# A nanobody on the helical face of a DUF3168 protein

The surface this nanobody covered lay mostly along a helix near the N-terminus of its target, a DUF3168 domain-containing protein from Paenibacillus. Hydrophobic and acidic side chains shared that helix, with a strand and some loops close by. Every structure and binding effect here, however plausible, was computed rather than measured.

Target: MSVIDDMVEIEAYIKALFPAAITGKQVIDEQPPANSFYIRMLNEDRETETRYHFRIDRTYQIVHFAERPDTVLANMQTIGDAVYQNEHIGPIRINGFSVSQPTMTENDLFVIIGILDTSIRQARAQETYPKINHIGVRRI

Starting nanobody: EVQLVESGGGVVQPGGSLRLSCVASRIIFGDSPMAWYRQTPGNQRDWLATILTTGRTIYADSVKGRFTVSRDNAKNTVYLQMNSLRPEDTALYYCRDYRFEYWGQGTLVTVSS

Co-folded model of the target and the binder:
């Protein structure tokens, strides 16, 4: 599952929780509106799990703007509580969610940052052969 | 330049069905999630349905069970099958490309008796 599919999935999840919110991906507007959420990919790593599978670990940032510090805190708590019911957003496994303190912006809004640690398991490409009878091969 | 063109809108009675199409020009369609939105006068665009590059679909609660999104990557086309239409489904319907953030011009759906 690609980064853009992941961000679309996370955006849909946020819209289900906050139907009136304005959402964006990767680029934050210079003057973000109140009641807005932005999803950004921060980091991606690949790790070998087996010879047949590897794990892709991605870190997503959820940036939320609102007029009051208690509003941004409450909304992030809503996201955290919802995520940890199943530890998934759609097909995305969630390994962790951390939330910053609210800070005031230049535009008299408060901003809060949530960090989603995610993982997916990816199968390695496998060579496919026609069905044949194998002759045993002796190795050292 | 990439353009999205919606079609299939029209006038239909309540309980009727319509199938909308969105054709993308000059892009490789399979690499972009696609979505349908609608807009009534004086309101922002409402998200309805998304189809991911994997074929996974996601629906807004207001249309779940009535609308079905699908895609044909060979034709660079996304579809919205709308069933059990209601007067409140009357709107201008848009498709959206998530990779390049393009929008179509919209196709009008009117549901009236």
């Amino acid at each position: 599952m690609s980064v853009i599919d992941d961000m679309v999935e996370i955006e849909a999840y946020i819209k289900a929780l906050f139907p009136a919110a304005i959402t964006g991906k990767q680029v934050i507007d210079e003057q973000p509106p109140a009641n807005s959420f932005y999803i950004r990919m921060l980091n991606e790593d690949r790790e070998t799990e087996t010879r047949y599978h590897f794990r892709i670990d991605r870190t997503y940032q959820i940036v939320h703007f609102a007029e009051r510090p208690d509003t941004v805190l409450a909304n992030m708590q809503t996201i955290g509580d919802a995520v940890y019911q199943n530890e998934h957003i759609g097909p995305i496994r969630i390994n962790g969610f951390s939330v910053s303190q609210p800070t005031m912006t230049e535009n008299d809004l408060f901003v809060i940052i949530g960090i989603l640690d995610t993982s997916i398991r990816q199968a390695r490409a496998q060579e496919t052969y026609p069905k044949i009878n194998h002759i045993g091969v002796r190795r050292i | 330049e990439v353009q999205l063109v919606e079609s299939g809108g029209g006038v239909v009675q309540p309980g009727g069905s319509l199938r909308l199409s969105c054709v993308a020009s000059r892009i490789i369609f399979g690499d972009s999630p696609m979505a349908w939105y609608r807009q009534t006068p004086g309101n922002q665009r409402d998200w309805l349905a998304t189809i991911l590059t994997t074929g996974r679909t996601i629906y807004a609660d207001s249309v779940k069970g009535r609308f079905t999104v699908s895609r044909d990557n060979a034709k660079n086309t996304v579809y919205l099958q709308m069933n059990s239409l209601r007067p409140e489904d009357t709107a201008l319907y848009y498709c959206r490309d998530y990779r390049f953030e393009y929008w179509g011009q919209g196709t009008l759906v009117t549901v009236s008796s």

Numbering runs sequentially along each chain, without an antibody scheme. Each mutant was built on the working design, the best one so far, and compared with it.

## CDR2 along the helix

The first mutation was L52F, at a CDR2 leucine that rested against the target's D5 and V8. The binder bearing it was predicted to engage the target more tightly, and became the working design. The phenylalanine kept those contacts and reached the target's E9, probably covering more of the helix with its broad ring.

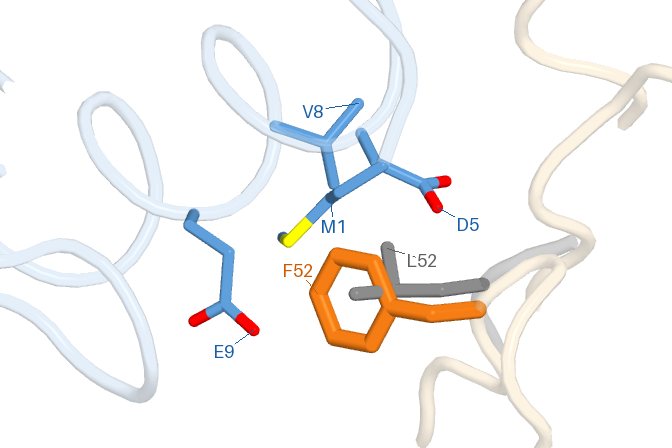
L52F beside target M1, D5, V8 and E9, with the old side chain gray, the new one orange and target residues blue. Throughout, dashed lines are the polar contacts of just the one model drawn; only those that persist from model to model count as bonds in the text.

Next came T50V with R56K. The binder's T50 only grazed the target's V8, while R56 formed a salt bridge with target E9 and leaned on P91. Upon these mutations, the modelled complex formed far less readily. The binder shifted pose, with V50 brushing target A12 and A16 and K56 hydrogen-bonding to N86. Losing the salt bridge may have mattered, but neither mutation was tested alone.

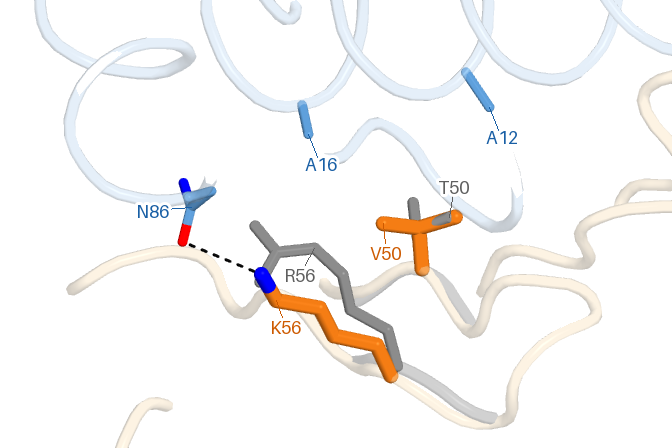
T50V and R56K with target A12, A16 and N86, the old binder laid onto the new pose.

T54A trimmed a CDR2 threonine that lay just within reach of the target's D5. I'd call it a heavy loser for predicted binding. No reliable pose emerged, and such a faint contact did not explain why. Perhaps the threonine helped shape its loop.

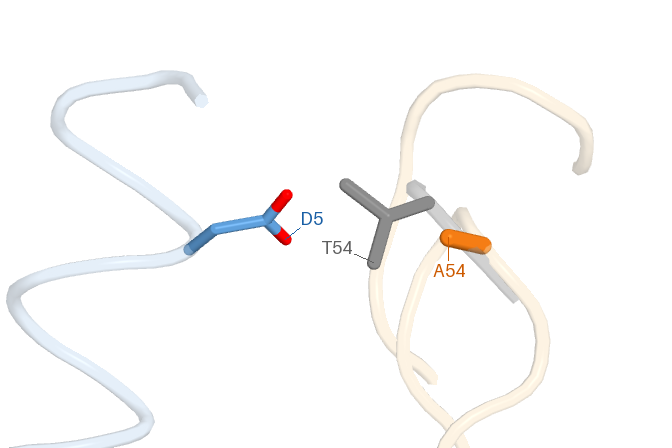
T54A near target D5.

## The base of CDR3

R96Q removed a positive charge that sat near the target's likewise positive K25. This mutant was predicted to engage the target far less tightly than the working design, and could not be placed with confidence. Relieving repulsion should help in principle, so the arginine may have had a structural role that its contacts did not reveal.

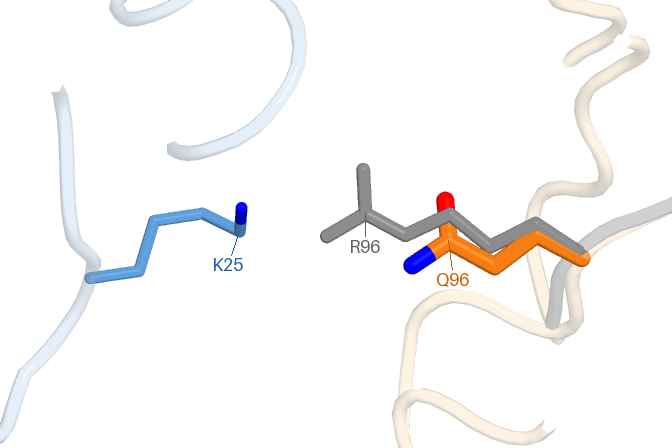
R96Q near target K25, the mutant laid onto the earlier pose.

## Around the target's D5, V8 and E9

P33M and F52L came together. In CDR1, P33 lay against the target's I4, D5 and V8, while F52 covered D5, V8 and E9. With both mutations, the computed complex formed far less readily, and its pose was uncertain. Leucine had already supported a pose at 52, which cast suspicion on replacing the compact, rigid proline, though P33M was never isolated.

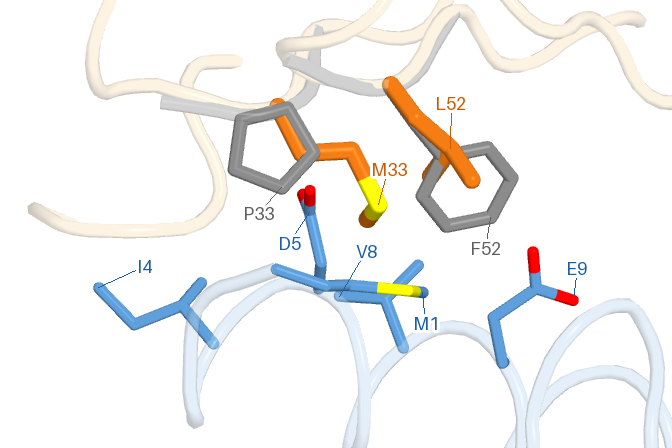
P33M and F52L with target M1, I4, D5, V8 and E9, the mutant laid onto the earlier pose.

F52P replaced that same ring over the target's D5, V8 and E9. I'd call this a large loss for predicted binding. No dependable pose remained. Proline has little reach and restricts the backbone, so it may have both uncovered the helix and distorted CDR2.

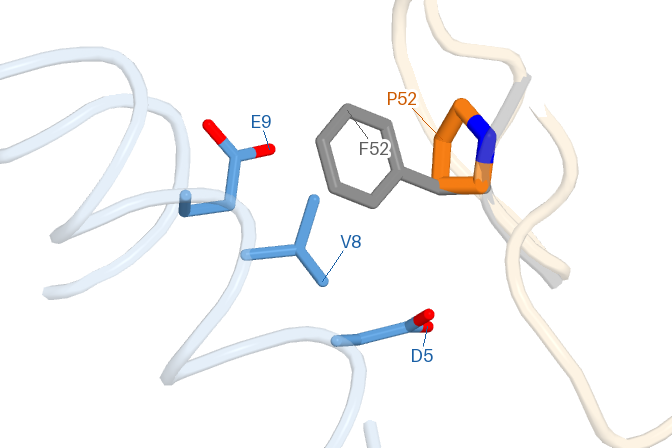
F52P with target D5, V8 and E9, the mutant laid onto the earlier pose.

R56Y put an aromatic ring in place of the arginine that paired with target E9 and touched P91. The binder bearing it was expected to engage the target less tightly than the working design. It adopted another pose, with the tyrosine lying against target N86 and hydrogen-bonding to it. An uncharged side chain could not make the salt bridge, which had probably helped position CDR2.

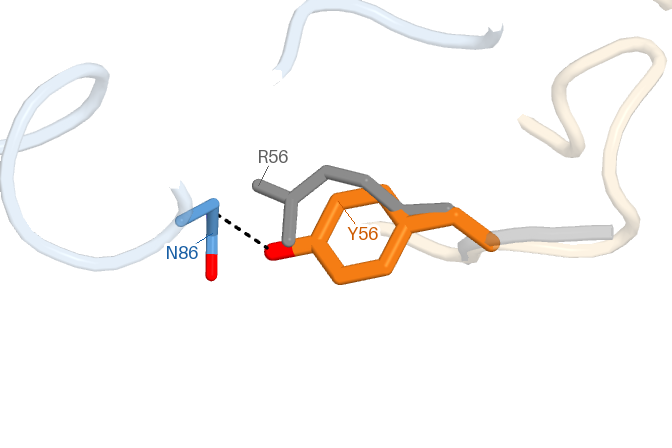
R56Y with target N86, the old binder laid onto the new pose.

Another mutant combined F52N, at the ring covering target D5, V8 and E9, with R96D, at the arginine near target K25. Its complex was predicted to form far less readily, and no convincing pose was found. Asparagine offers little hydrophobic surface, and replacing R96 had already proved costly, so either mutation could have been responsible.

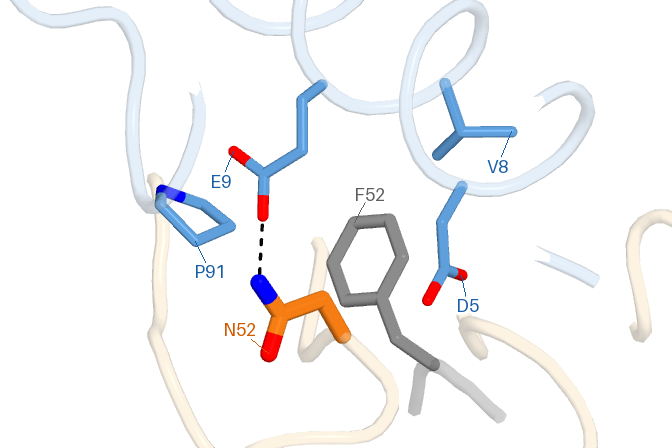
F52N with target D5, V8, E9 and P91.

## CDR3 and its neighbors

Y98K changed a CDR3 tyrosine that rested on the target's V8. I'd call it a winner for predicted binding, and it joined L52F in the working design. The lysine still touched V8 and added a salt bridge to target E11, a likely source of the gain. It also sat near the target's positive K25, from which the binder's R96 was now clear, while the binder's E101 came close to the similarly negative E11.

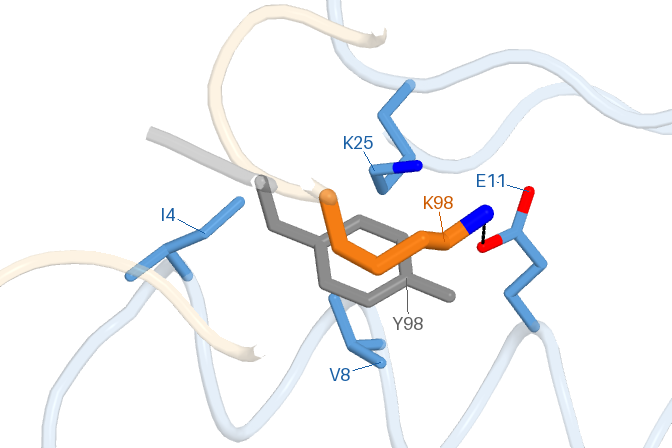
Y98K with target I4, V8, E11 and K25.

R99P altered the adjacent arginine, which lay against the target's I4. The mutant was computed to engage the target far less tightly, with no trustworthy pose. Proline may have removed the long side chain's packing, bent CDR3 out of shape, or both.

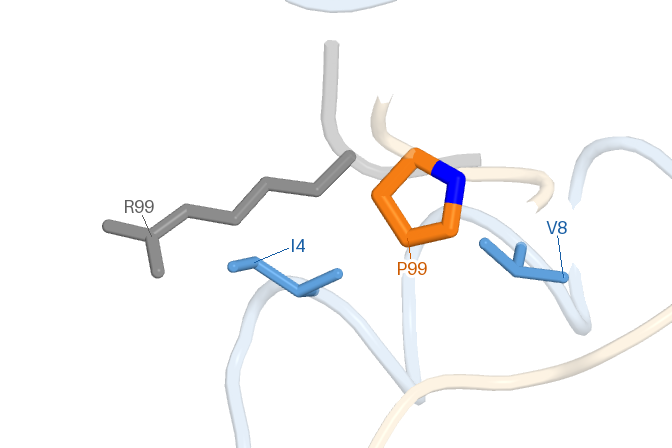
R99P near target I4 and V8.

F52L was then paired with E101D. The binder's F52 covered target D5, V8 and E9, while E101 formed a salt bridge with target K25 but also lay near E11. Upon these mutations, the modelled complex formed more readily, and both were carried forward.

The shorter aspartate kept the K25 bridge without crowding E11, and L52 touched target M1, D5 and V8. Elsewhere, framework W47 settled against target A12 and K15, the binder's I58 gained contact with E9, and P33 lost touch with D5. Reduced repulsion was a plausible explanation, especially as phenylalanine had earlier beaten leucine, but the two mutations were not separated in this background.

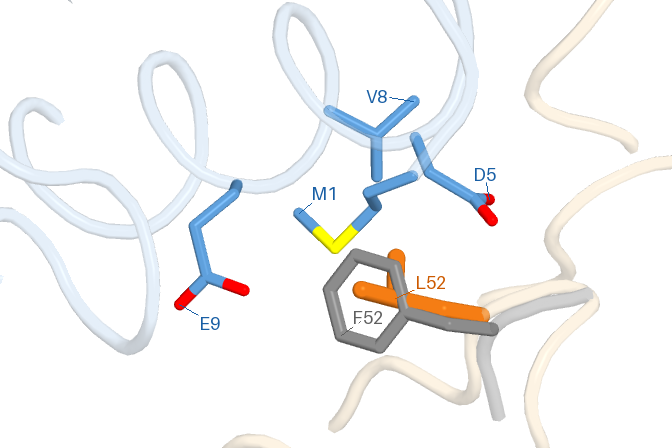
F52L with target M1, D5, V8 and E9.

## Between the target's E11 and K25

K98L replaced the lysine that touched target V8, bridged to E11 and made a backbone hydrogen bond to K25, despite their like charges. I'd call it a major loser for predicted binding. Leucine retained only the V8 contact, although the binder's L52 picked up target E9. Hydrophobic packing apparently could not replace the polar interactions.

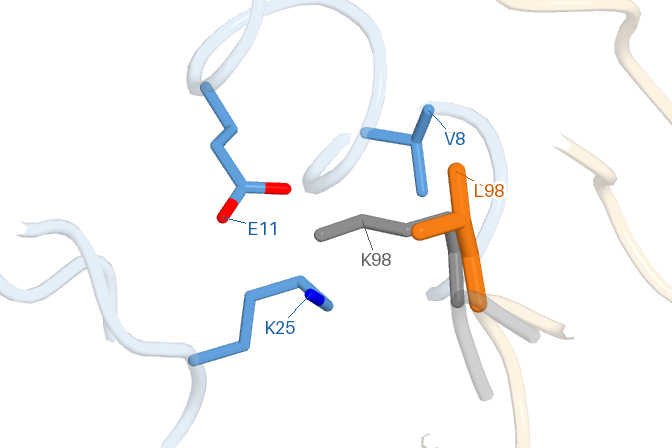
K98L with target V8, E11 and K25.

K98W put a much bulkier residue at the same spot among target V8, E11 and K25. This binder was predicted to engage the target far less tightly than the working design. Yet tryptophan touched target I4, M7, V8, E11 and K25, hydrogen-bonded to E11 and kept the backbone bond to K25. The binder's T50 and L52 gained packing too, while R96 moved back near K25. Tyrosine, leucine and tryptophan all lacked lysine's charge, suggesting that the salt bridge mattered more than extra contact.

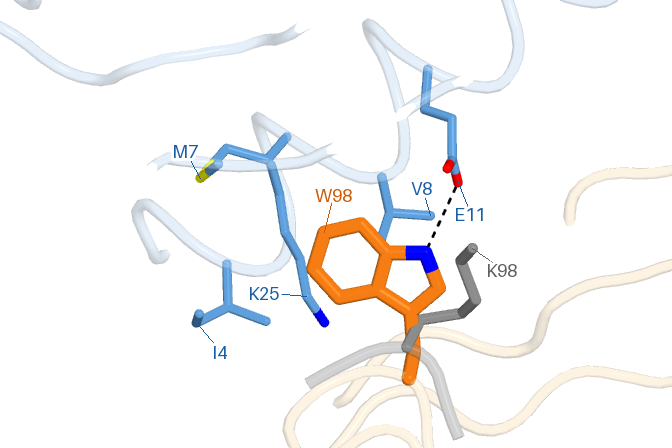
K98W with target I4, M7, V8, E11 and K25.

## Polar contacts across the site

R56E reversed the charge of the arginine that bridged to target E9 and leaned on P91. The computed complex formed far less readily and had no well-defined pose. Glutamate would be expected to repel E9. Every replacement tried here had lost the bridge, including lysine in its double mutant, so arginine's reach and shape may have mattered alongside its charge.

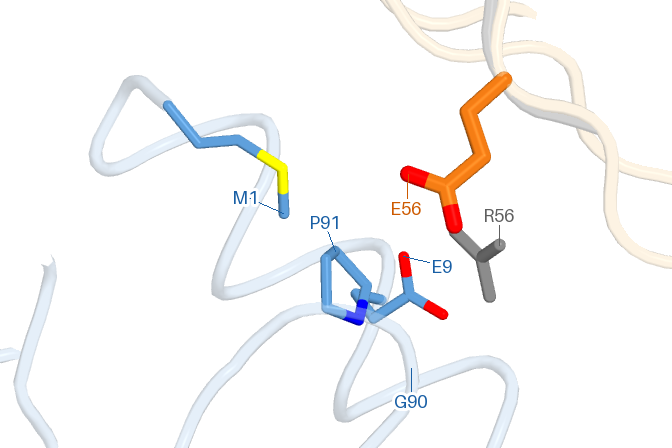
R56E with target M1, E9, G90 and P91, the mutant laid onto the earlier pose.

D101I exchanged the aspartate paired with target K25 for a branched hydrophobic residue. I'd call it a severe loss for predicted binding. The binder could not be placed reliably, probably because isoleucine offered the lysine no charged partner.

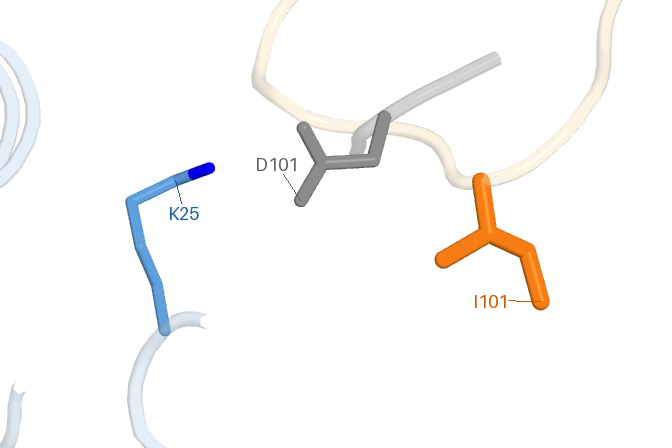
D101I near target K25, the mutant laid onto the earlier pose.

T53V changed a CDR2 threonine that lay against target D5 and hydrogen-bonded to it through both side chain and backbone. The binder bearing it was expected to engage the target far less tightly, and its pose was unresolved. Valine is nearly the same shape but lacks the hydroxyl, which pointed to the side-chain hydrogen bond as important.

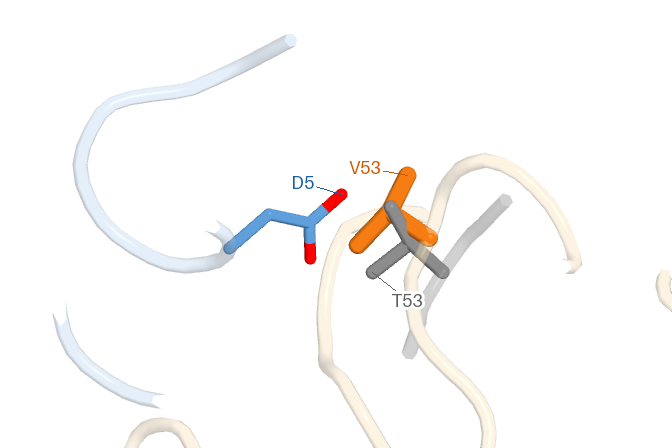
T53V near target D5.

## What this target wants

The best design overall carried Y98K and E101D, with position 52 back at its original leucine. It was predicted to bind far better than the start, with a confidently modelled interface.

Final nanobody: EVQLVESGGGVVQPGGSLRLSCVASRIIFGDSPMAWYRQTPGNQRDWLATILTTGRTIYADSVKGRFTVSRDNAKNTVYLQMNSLRPEDTALYYCRDKRFDYWGQGTLVTVSS

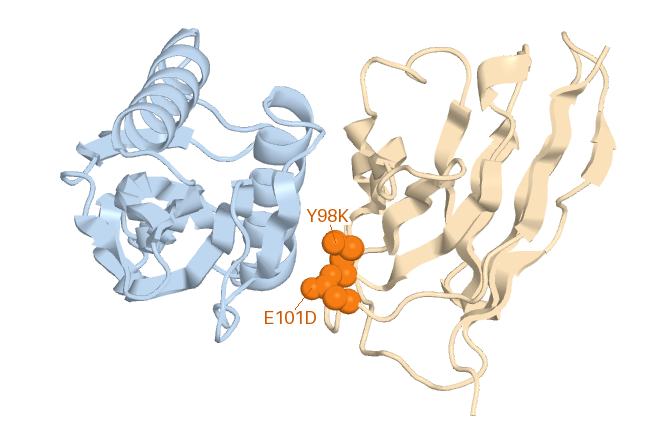
The final complex, with the target pale blue, the binder pale orange and side chains that differ from the start as orange spheres.

The predictions favored a hydrophobic center surrounded by matched polar partners. The binder's P33 and a leucine or phenylalanine at 52 covered the area around target V8, with R99 against I4, and W47 and I58 against A12. Around these, the target's D5 favored a hydroxyl at binder position 53, E9 an arginine at 56, E11 a lysine at 98, and K25 an acid at 101, with aspartate in the best design.

The predictions argued against trading those polar partners for hydrophobic or aromatic residues, reversing the charge at 56, or putting proline at 52 or 99. They also favored keeping the binder's T54 and R96, even though their contacts gave little hint of their value.